The surface covered by the binder was made of several loops and the neighbouring parts of helices, where aromatic side chains lay alongside an arginine and a lysine. It belonged to a protein tyrosine phosphatase family protein from Breoghania sp., and the binder was a nanobody. Nothing was tested at the bench, and all structures and effects on binding are model predictions.

Target sequence: MIKDIFNLRMVSSQYWTAGQPSEEQLADVAKEGFDLVLNIAPQDPRYSLEDEERTVKSLGMEYQLIPIDFKAPTLEDYDRVEAALLMAKDKRVFIHCAANYRVTTIFGCFAVNHLGWSQAEWDDFIADVWNISEFPIWVDYKAQLKHHVKELAK

Starting nanobody: QVQLQESGGGLVQAGGSLRLSCAVSGSIFDFYAYDWYRQAPGKQRELVASLILGVLANYADSVKGRFTITRDNAKNTVYLQMNSLKPEDTAVYYCHAEDLNAPGYTPDADYWGQGTQVTVSS

A model of the two together, with the target as the first chain:
Amino acid sequence: MIKDIFNLRMVSSQYWTAGQPSEEQLADVAKEGFDLVLNIAPQDPRYSLEDEERTVKSLGMEYQLIPIDFKAPTLEDYDRVEAALLMAKDKRVFIHCAANYRVTTIFGCFAVNHLGWSQAEWDDFIADVWNISEFPIWVDYKAQLKHHVKELAK
Amino acid sequence: QVQLQESGGGLVQAGGSLRLSCAVSGSIFDFYAYDWYRQAPGKQRELVASLILGVLANYADSVKGRFTITRDNAKNTVYLQMNSLKPEDTAVYYCHAEDLNAPGYTPDADYWGQGTQVTVSS
Repeated sequence: MIKDIFNLRMVSSQYWTAGQPSEEQLADVAKEGFDLVLNIAPQDPRYSLEDEERTVKSLGMEYQLIPIDFKAPTLEDYDRVEAALLMAKDKRVFIHCAANYRVTTIFGCFAVNHLGWSQAEWDDFIADVWNISEFPIWVDYKAQLKHHVKELAK
Repeated sequence: QVQLQESGGGLVQAGGSLRLSCAVSGSIFDFYAYDWYRQAPGKQRELVASLILGVLANYADSVKGRFTITRDNAKNTVYLQMNSLKPEDTAVYYCHAEDLNAPGYTPDADYWGQGTQVTVSS
């Protein structure tokens, strides 16, 4: 069942965010009519599928991997994800990491920059999935992203 | 500084059960990923089970449905419940922990126990 995908958030008809899906759950994502699976977690045997790219492509979807180190996220990581999402602006995108921690922070920033979200909507989106205040690296990264979005708008 | 101490290994007949314990001492680390690995003689060490942030549990295919990883926060202890044991489960089992909040410059970001022997007789 799609609803059982770990930490799934159905942001809109175009974008769903989540933690790591199983192979069976990826088949359900394909059945929903998604075009692109964007994985932003590094490969790690503790959560990664053996060959997610092959699974996704065999189901008729596109696959992109943009690995983002949970301990050292960068503004360049955000820029790569932003570029991928802009290239896919006419596609339905399923974006995931291990637990939706990286994704809620990075996609929320994209949503503020491109989808008309407020800062409060970004904050609420993160808080619905995790308590970011327990992770000093990510508190700092979110502040960097907020500043980065302001610089891009100039 | 974190130290890991395994216990609960031993000799058991096939079909039996054991519960391994990994006592975590030192600083309290609410943000660790906890794993159990095993290594049989002449084989590479393999991941058996993981528990990320206390909520995301994953298992090797060879142990799914038989093994369960859990954490008791009050005792600061991680467990591996092993049911329906088979001779091929015979190995040294290692507890492993990773601090998910450690900056890349911190040298002791992950920790290993010394291992506990599990022997499953036919």

Residues are numbered sequentially along each chain, not by an antibody scheme. At the start, the binder's D35 and E98 formed salt bridges with target R46, and E98 also paired with target K71. The binder's CDR2 lay against target F6, R46, Y47, A98, Y101 and F135, while CDR3 met F70, K71, E134 and F135. Each variant was made from the running best, initially this design, and compared with it.

For the variant with D to E at position 35 and L to V at position 56, binding was predicted to deteriorate. D35 had paired with target R46, and L56 had rested against target F6 and A98. The variant could not be placed reliably, but a longer acid may have misaligned the salt bridge, or valine may have fallen short of the hydrophobic patch.

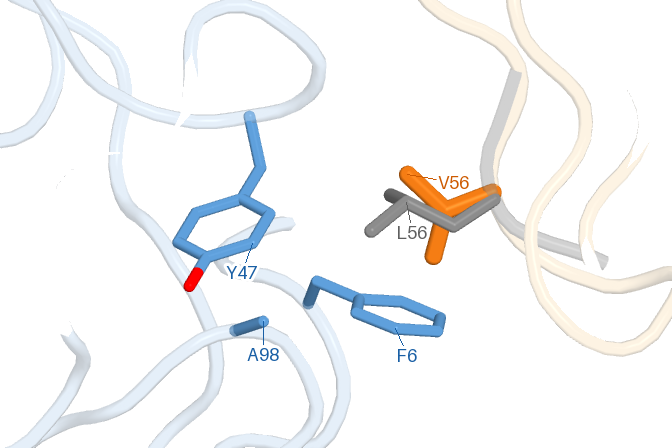
L to V at position 56, overlaid on the earlier pose near target F6, Y47 and A98, with the old side chain gray, the new one orange and target residues blue. Throughout, dashed lines are the polar contacts of just the one model drawn; only those that persist from model to model count as bonds in the text.

In simulations, the variant with S to E at position 50 and L to H at position 56 was predicted to bind less favorably than the running best. S50 had sat against target R46, and the new arrangement was uncertain. Glutamate could complement arginine in charge but may have been too large here, while histidine put a polar ring in place of a hydrophobic contact.

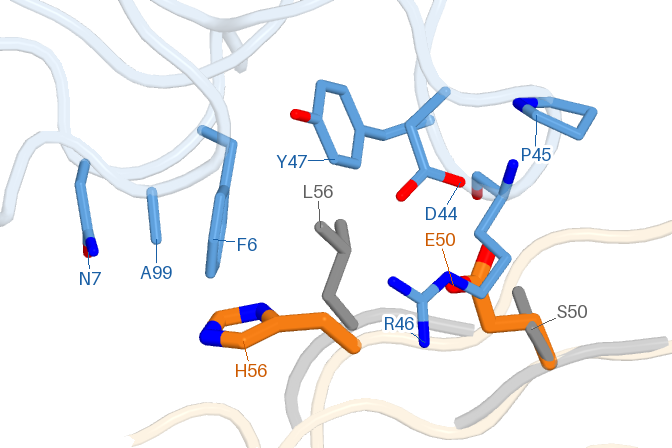
L to H at position 56 and S to E at position 50, overlaid on the earlier pose near target F6, R46 and Y47.

The predicted verdict on I to R at position 52 with N to R at position 58 was much weaker binding. I52 had grazed target R46 and Y47, and N58 had touched both and hydrogen-bonded to the R46 backbone. No dependable complex emerged, though repulsion between the new arginines and R46 was a plausible cause.

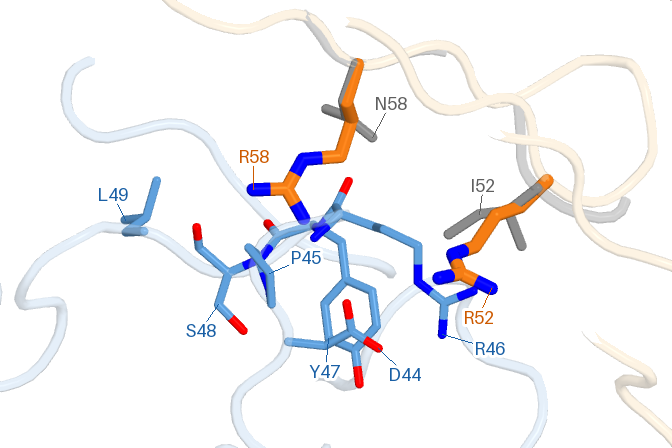
N to R at position 58 and I to R at position 52, overlaid on the earlier pose near target R46 and Y47.

With A to V at position 33 and N to Q at position 101, binding was expected to decline. A33 had lain at the edge of target R46, while N101 had touched target F135 and hydrogen-bonded to the E134 backbone. The new geometry was unresolved, so crowding by valine and displacement of the amide both remained possible.

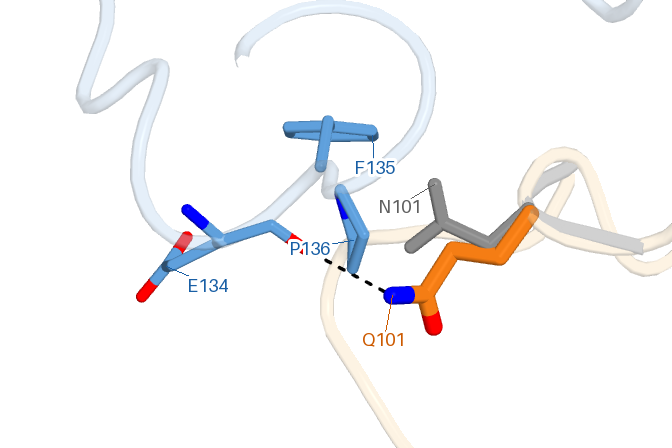
N to Q at position 101, with target E134, F135 and P136.

Modelled binding was far less favorable for the variant combining S to R at position 50, L to A at position 53 and D to N at position 99. Previously, S50 had adjoined target R46, L53 had met target Y101 and F135, and the D99 backbone had bonded to target K71. The model settled on no placement, but like charges near R46 and lost hydrophobic bulk at position 53 were reasonable suspects.

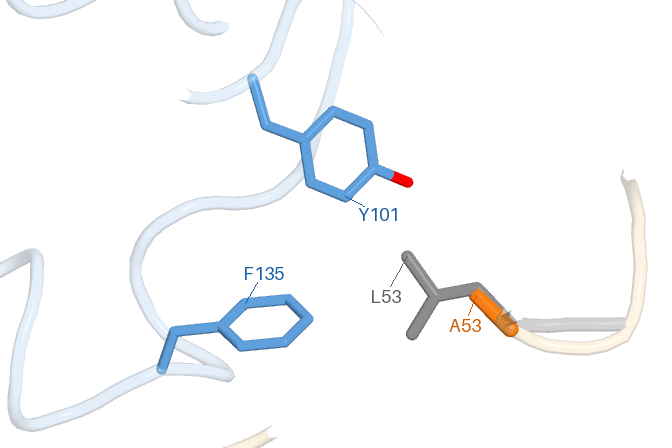
L to A at position 53, overlaid on the earlier pose near target Y101 and F135.

For L to R at position 100 with A to D at position 102, the computed verdict was poorer binding. L100 had leaned on target F70, and A102 had brushed target K71 and I137. The variant's contacts were uncertain, though both mutations brought charge, which is costly to bury, to previously nonpolar positions.

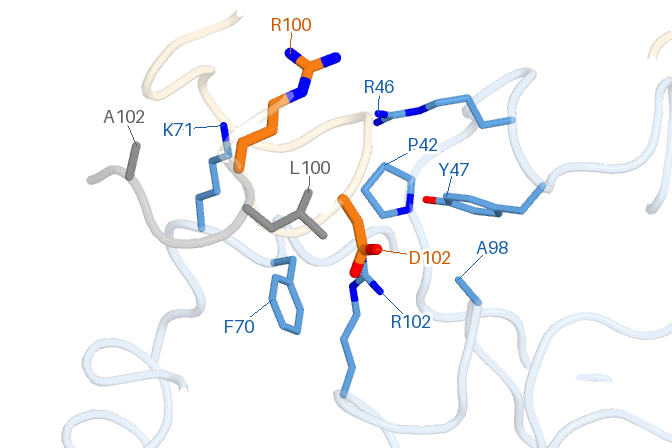
L to R at position 100 and A to D at position 102, overlaid on the earlier pose near target R46, F70 and K71.

The variant with A to R at position 33, L to V at position 53 and P to V at position 103 was predicted to bind less well. P103 had made no lasting target contact, but its loss could have loosened CDR3. Without a trustworthy structure, this could not be separated from a positive charge near target R46 or a shorter reach toward target Y101 and F135.

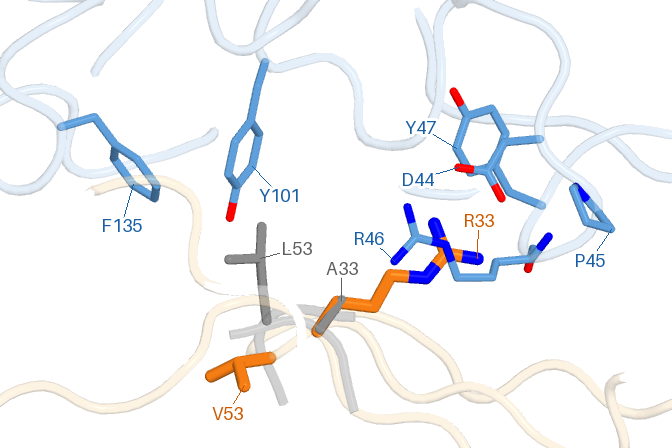
L to V at position 53 and A to R at position 33, overlaid on the earlier pose near target R46, Y101 and F135.

In simulations, the variant with L to S at position 100, A to I at position 102 and Y to G at position 105 was predicted to bind about as favorably as the running best. S100 met target F135, whereas leucine had met F70. Position 102 still only skimmed the target, and position 105 stayed clear of it. The binder's Y32 gained target F70 and I52 closed on R46, while F31, D35 and L47 lost contacts with F135, R46 and P45, respectively. Gains and losses apparently balanced, and the starting design was retained.

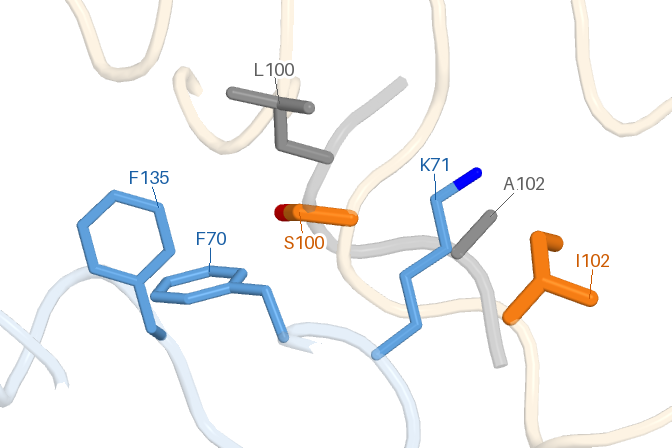
L to S at position 100 and A to I at position 102, with target F70, K71 and F135.

The prediction for S to R at position 50, L to Q at position 53 and N to S at position 101 was weakened binding. No reliable pose was found. Arginine again replaced a serine beside target R46, glutamine may have suited target Y101 and F135 less than leucine had, and serine may have been too short to bond to the target E134 backbone.

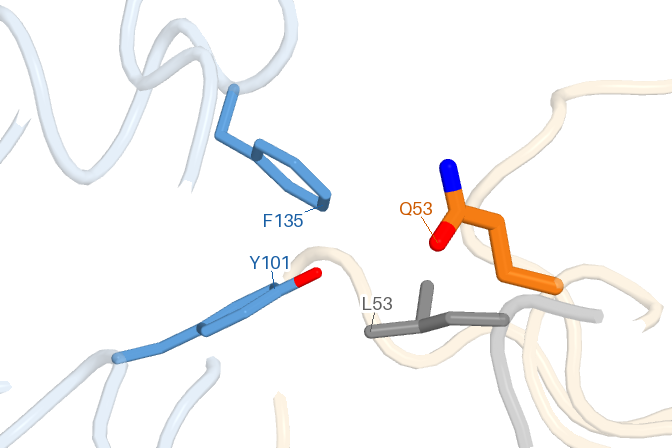
L to Q at position 53, overlaid on the earlier pose near target Y101 and F135.

For the variant with L to A at position 100 and A to I at position 102, binding was predicted to improve. Position 100 exchanged target F70 for F135, I102 remained marginal to K71 and I137, and the surrounding contacts shifted as they had with S100, including binder Y32 meeting target F70. Alanine may have suited the F135 ring better than polar serine, although this variant also kept binder Y105. It became the running best.

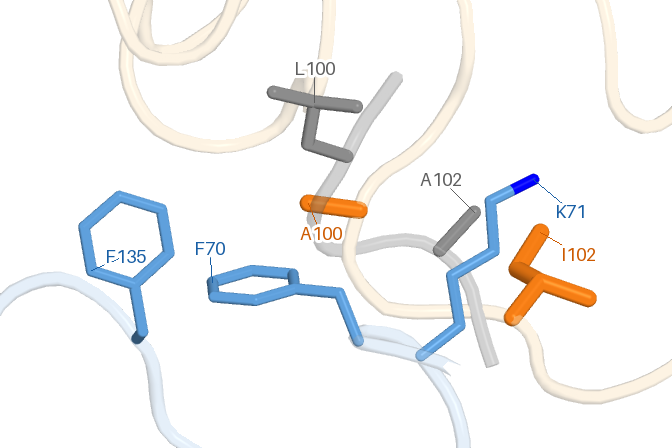
L to A at position 100 and A to I at position 102, with target F70, K71 and F135.

With A to Q at position 33, S to M at position 50 and L to Y at position 56, modelled binding was much less favorable than that of the new running best. All three side chains grew, at sites bordering target R46 or F6 and A98. Crowding was a possible explanation, but the complex was too uncertain to confirm it.

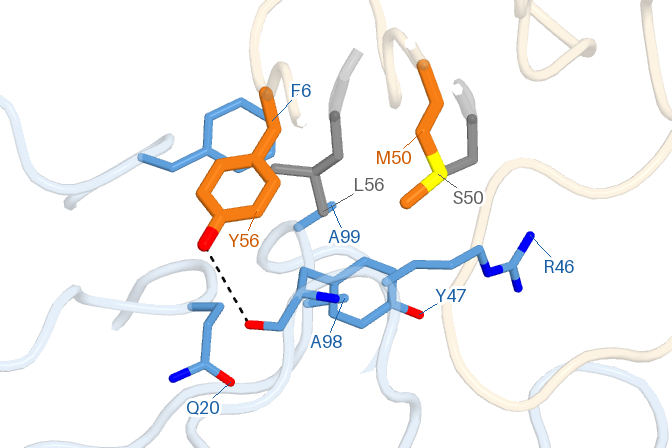
L to Y at position 56 and S to M at position 50, overlaid on the earlier pose near target F6, R46 and A98.

The computed verdict on D to S at position 30 with G to S at position 104 was improved binding. Neither original residue had held a steady contact, but S30 now lay against target F135 and S104 lightly touched D69 and K71. Removing an acid may have eased the approach to target E134. Binder Y32 gained target K71 and L47 gained R46, while E98 lost its close fit to K71 and D99 its backbone bond. Both mutations were carried forward.

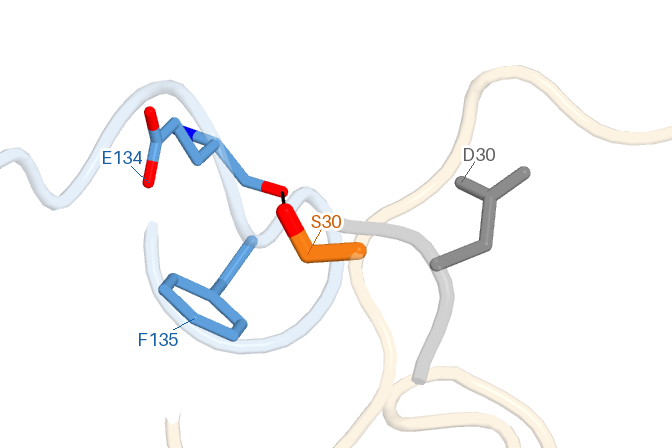
D to S at position 30, with target E134 and F135.

With N to F at position 58, D to S at position 99 and N to Y at position 101, binding was expected to strengthen. F58 gave up the hydrogen bond to the target R46 backbone but stayed against that residue, where an aromatic ring can favor a cation. Position 99 remained peripheral to target K71. Binder N101 had by then been touching target P136 and I137 and bonding to the I137 backbone, and tyrosine kept only the nonpolar contact with I137. Elsewhere, binder S50 switched to hydrogen-bonding with R46, the L53 backbone bonded to target Y101, and I102 settled against K71. These gains may have outweighed the lost bonds, and all three mutations were kept.

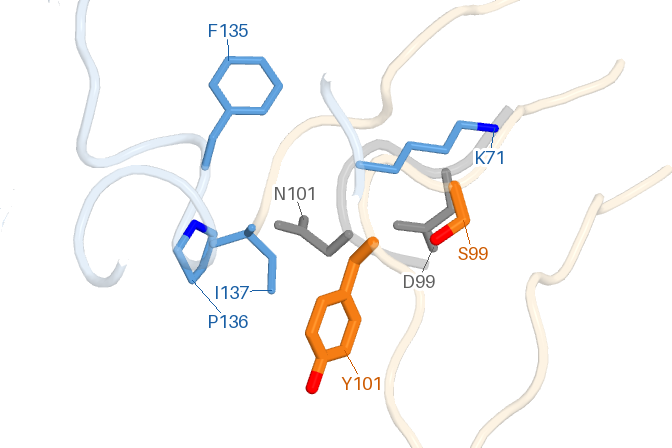
N to Y at position 101 and D to S at position 99, with target K71, F135, P136 and I137.

In simulations, the variant with L to V at position 53 and A to R at position 100 was predicted to bind far less favorably than the running best. V53 kept target F70 and Y101 but lost F135 and the backbone bond to Y101. R100 also left F135 and merely grazed the like-charged K71. Binder I102 lost K71, while L56 gained target A99. Uncovering F135 was a likely cost.

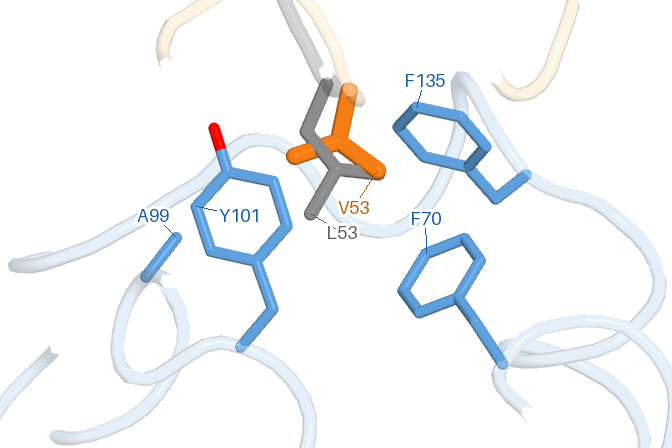
L to V at position 53, with target F70, A99, Y101 and F135.

The predicted verdict on S to I at position 30, F to L at position 31 and F to L at position 58 was a large loss of binding. I30 kept target F135 but lost serine's contact and backbone-to-backbone bond with E134. L31 lost phenylalanine's faint touch on F135, and L58 met target R46 and Y47 without an aromatic face. Binder F29 left target P136, Y32 left K71 and S50 lost its bond to R46, which renewed close contacts from S50 and E98 apparently did not offset.

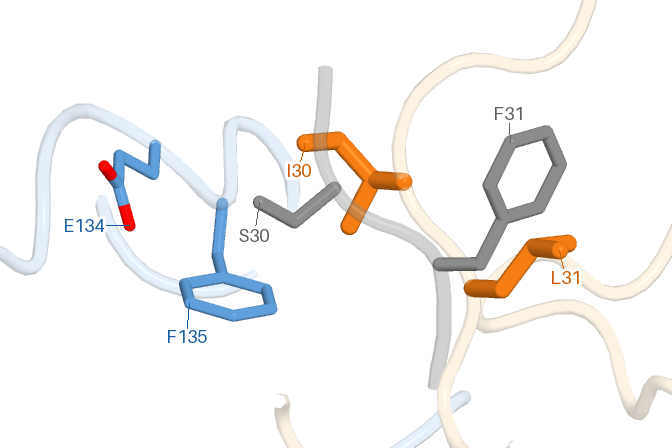
S to I at position 30 and F to L at position 31, with target E134 and F135.

For L to Y at position 56 with F to N at position 58, binding was predicted to deteriorate sharply. Y56 kept target F6 but exchanged A98 for Q20 and Y47, while N58 regained its bond to the R46 backbone. Binder F29 lost target P136, Y32 traded K71 for a hydrogen bond to target R102, and S30 bonded differently to E134. Such distant changes suggested that the binder had shifted, although neither mutation could be blamed alone.

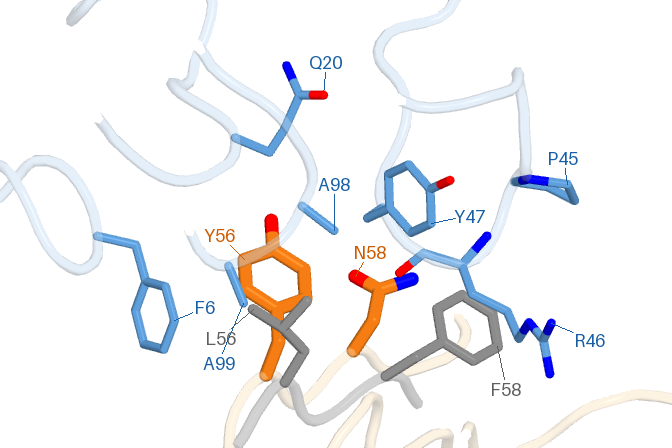
L to Y at position 56 and F to N at position 58, with target F6, Q20, R46, Y47 and A98.

The best design overall carried S30, F58, S99, A100, Y101, I102 and S104. It was predicted to bind far better than the start, with moderate confidence in its interface.

Final nanobody: QVQLQESGGGLVQAGGSLRLSCAVSGSIFSFYAYDWYRQAPGKQRELVASLILGVLAFYADSVKGRFTITRDNAKNTVYLQMNSLKPEDTAVYYCHAESAYIPSYTPDADYWGQGTQVTVSS

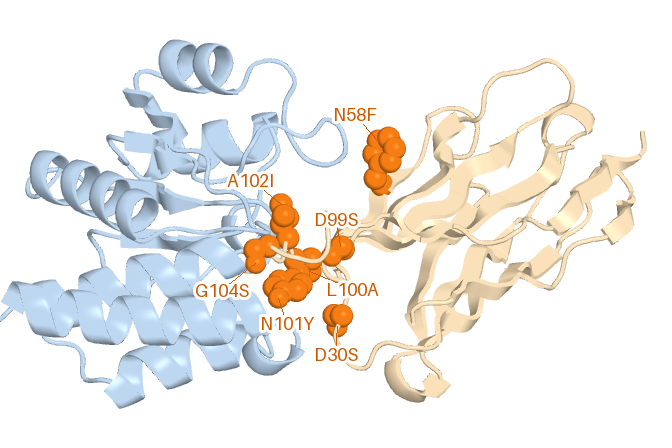
The final complex, with the target pale blue, the binder pale orange and side chains that differ from the start as orange spheres.

The predictions favored surrounding target R46 with the binder's acidic D35 and E98, a small hydrogen-bonding S50, and hydrophobic L47, I52 and F58. Target F70, Y101 and F135 suited leucine at binder position 53, with small residues at 30 and 100 against F135 and a backbone bond from 30 to E134. Target F6 suited the aliphatic V55 and L56. Binder Y32, I102 and the acidic D108 held target K71, while binder F29 and Y101 covered target P136 and I137.

The predictions disfavored variants that added arginine near target R46 or K71, enlarged binder position 33 or 50, replaced L53 or L56, or removed the ring at 58. Because mutations always came in groups, these preferences remain inferences about individual positions.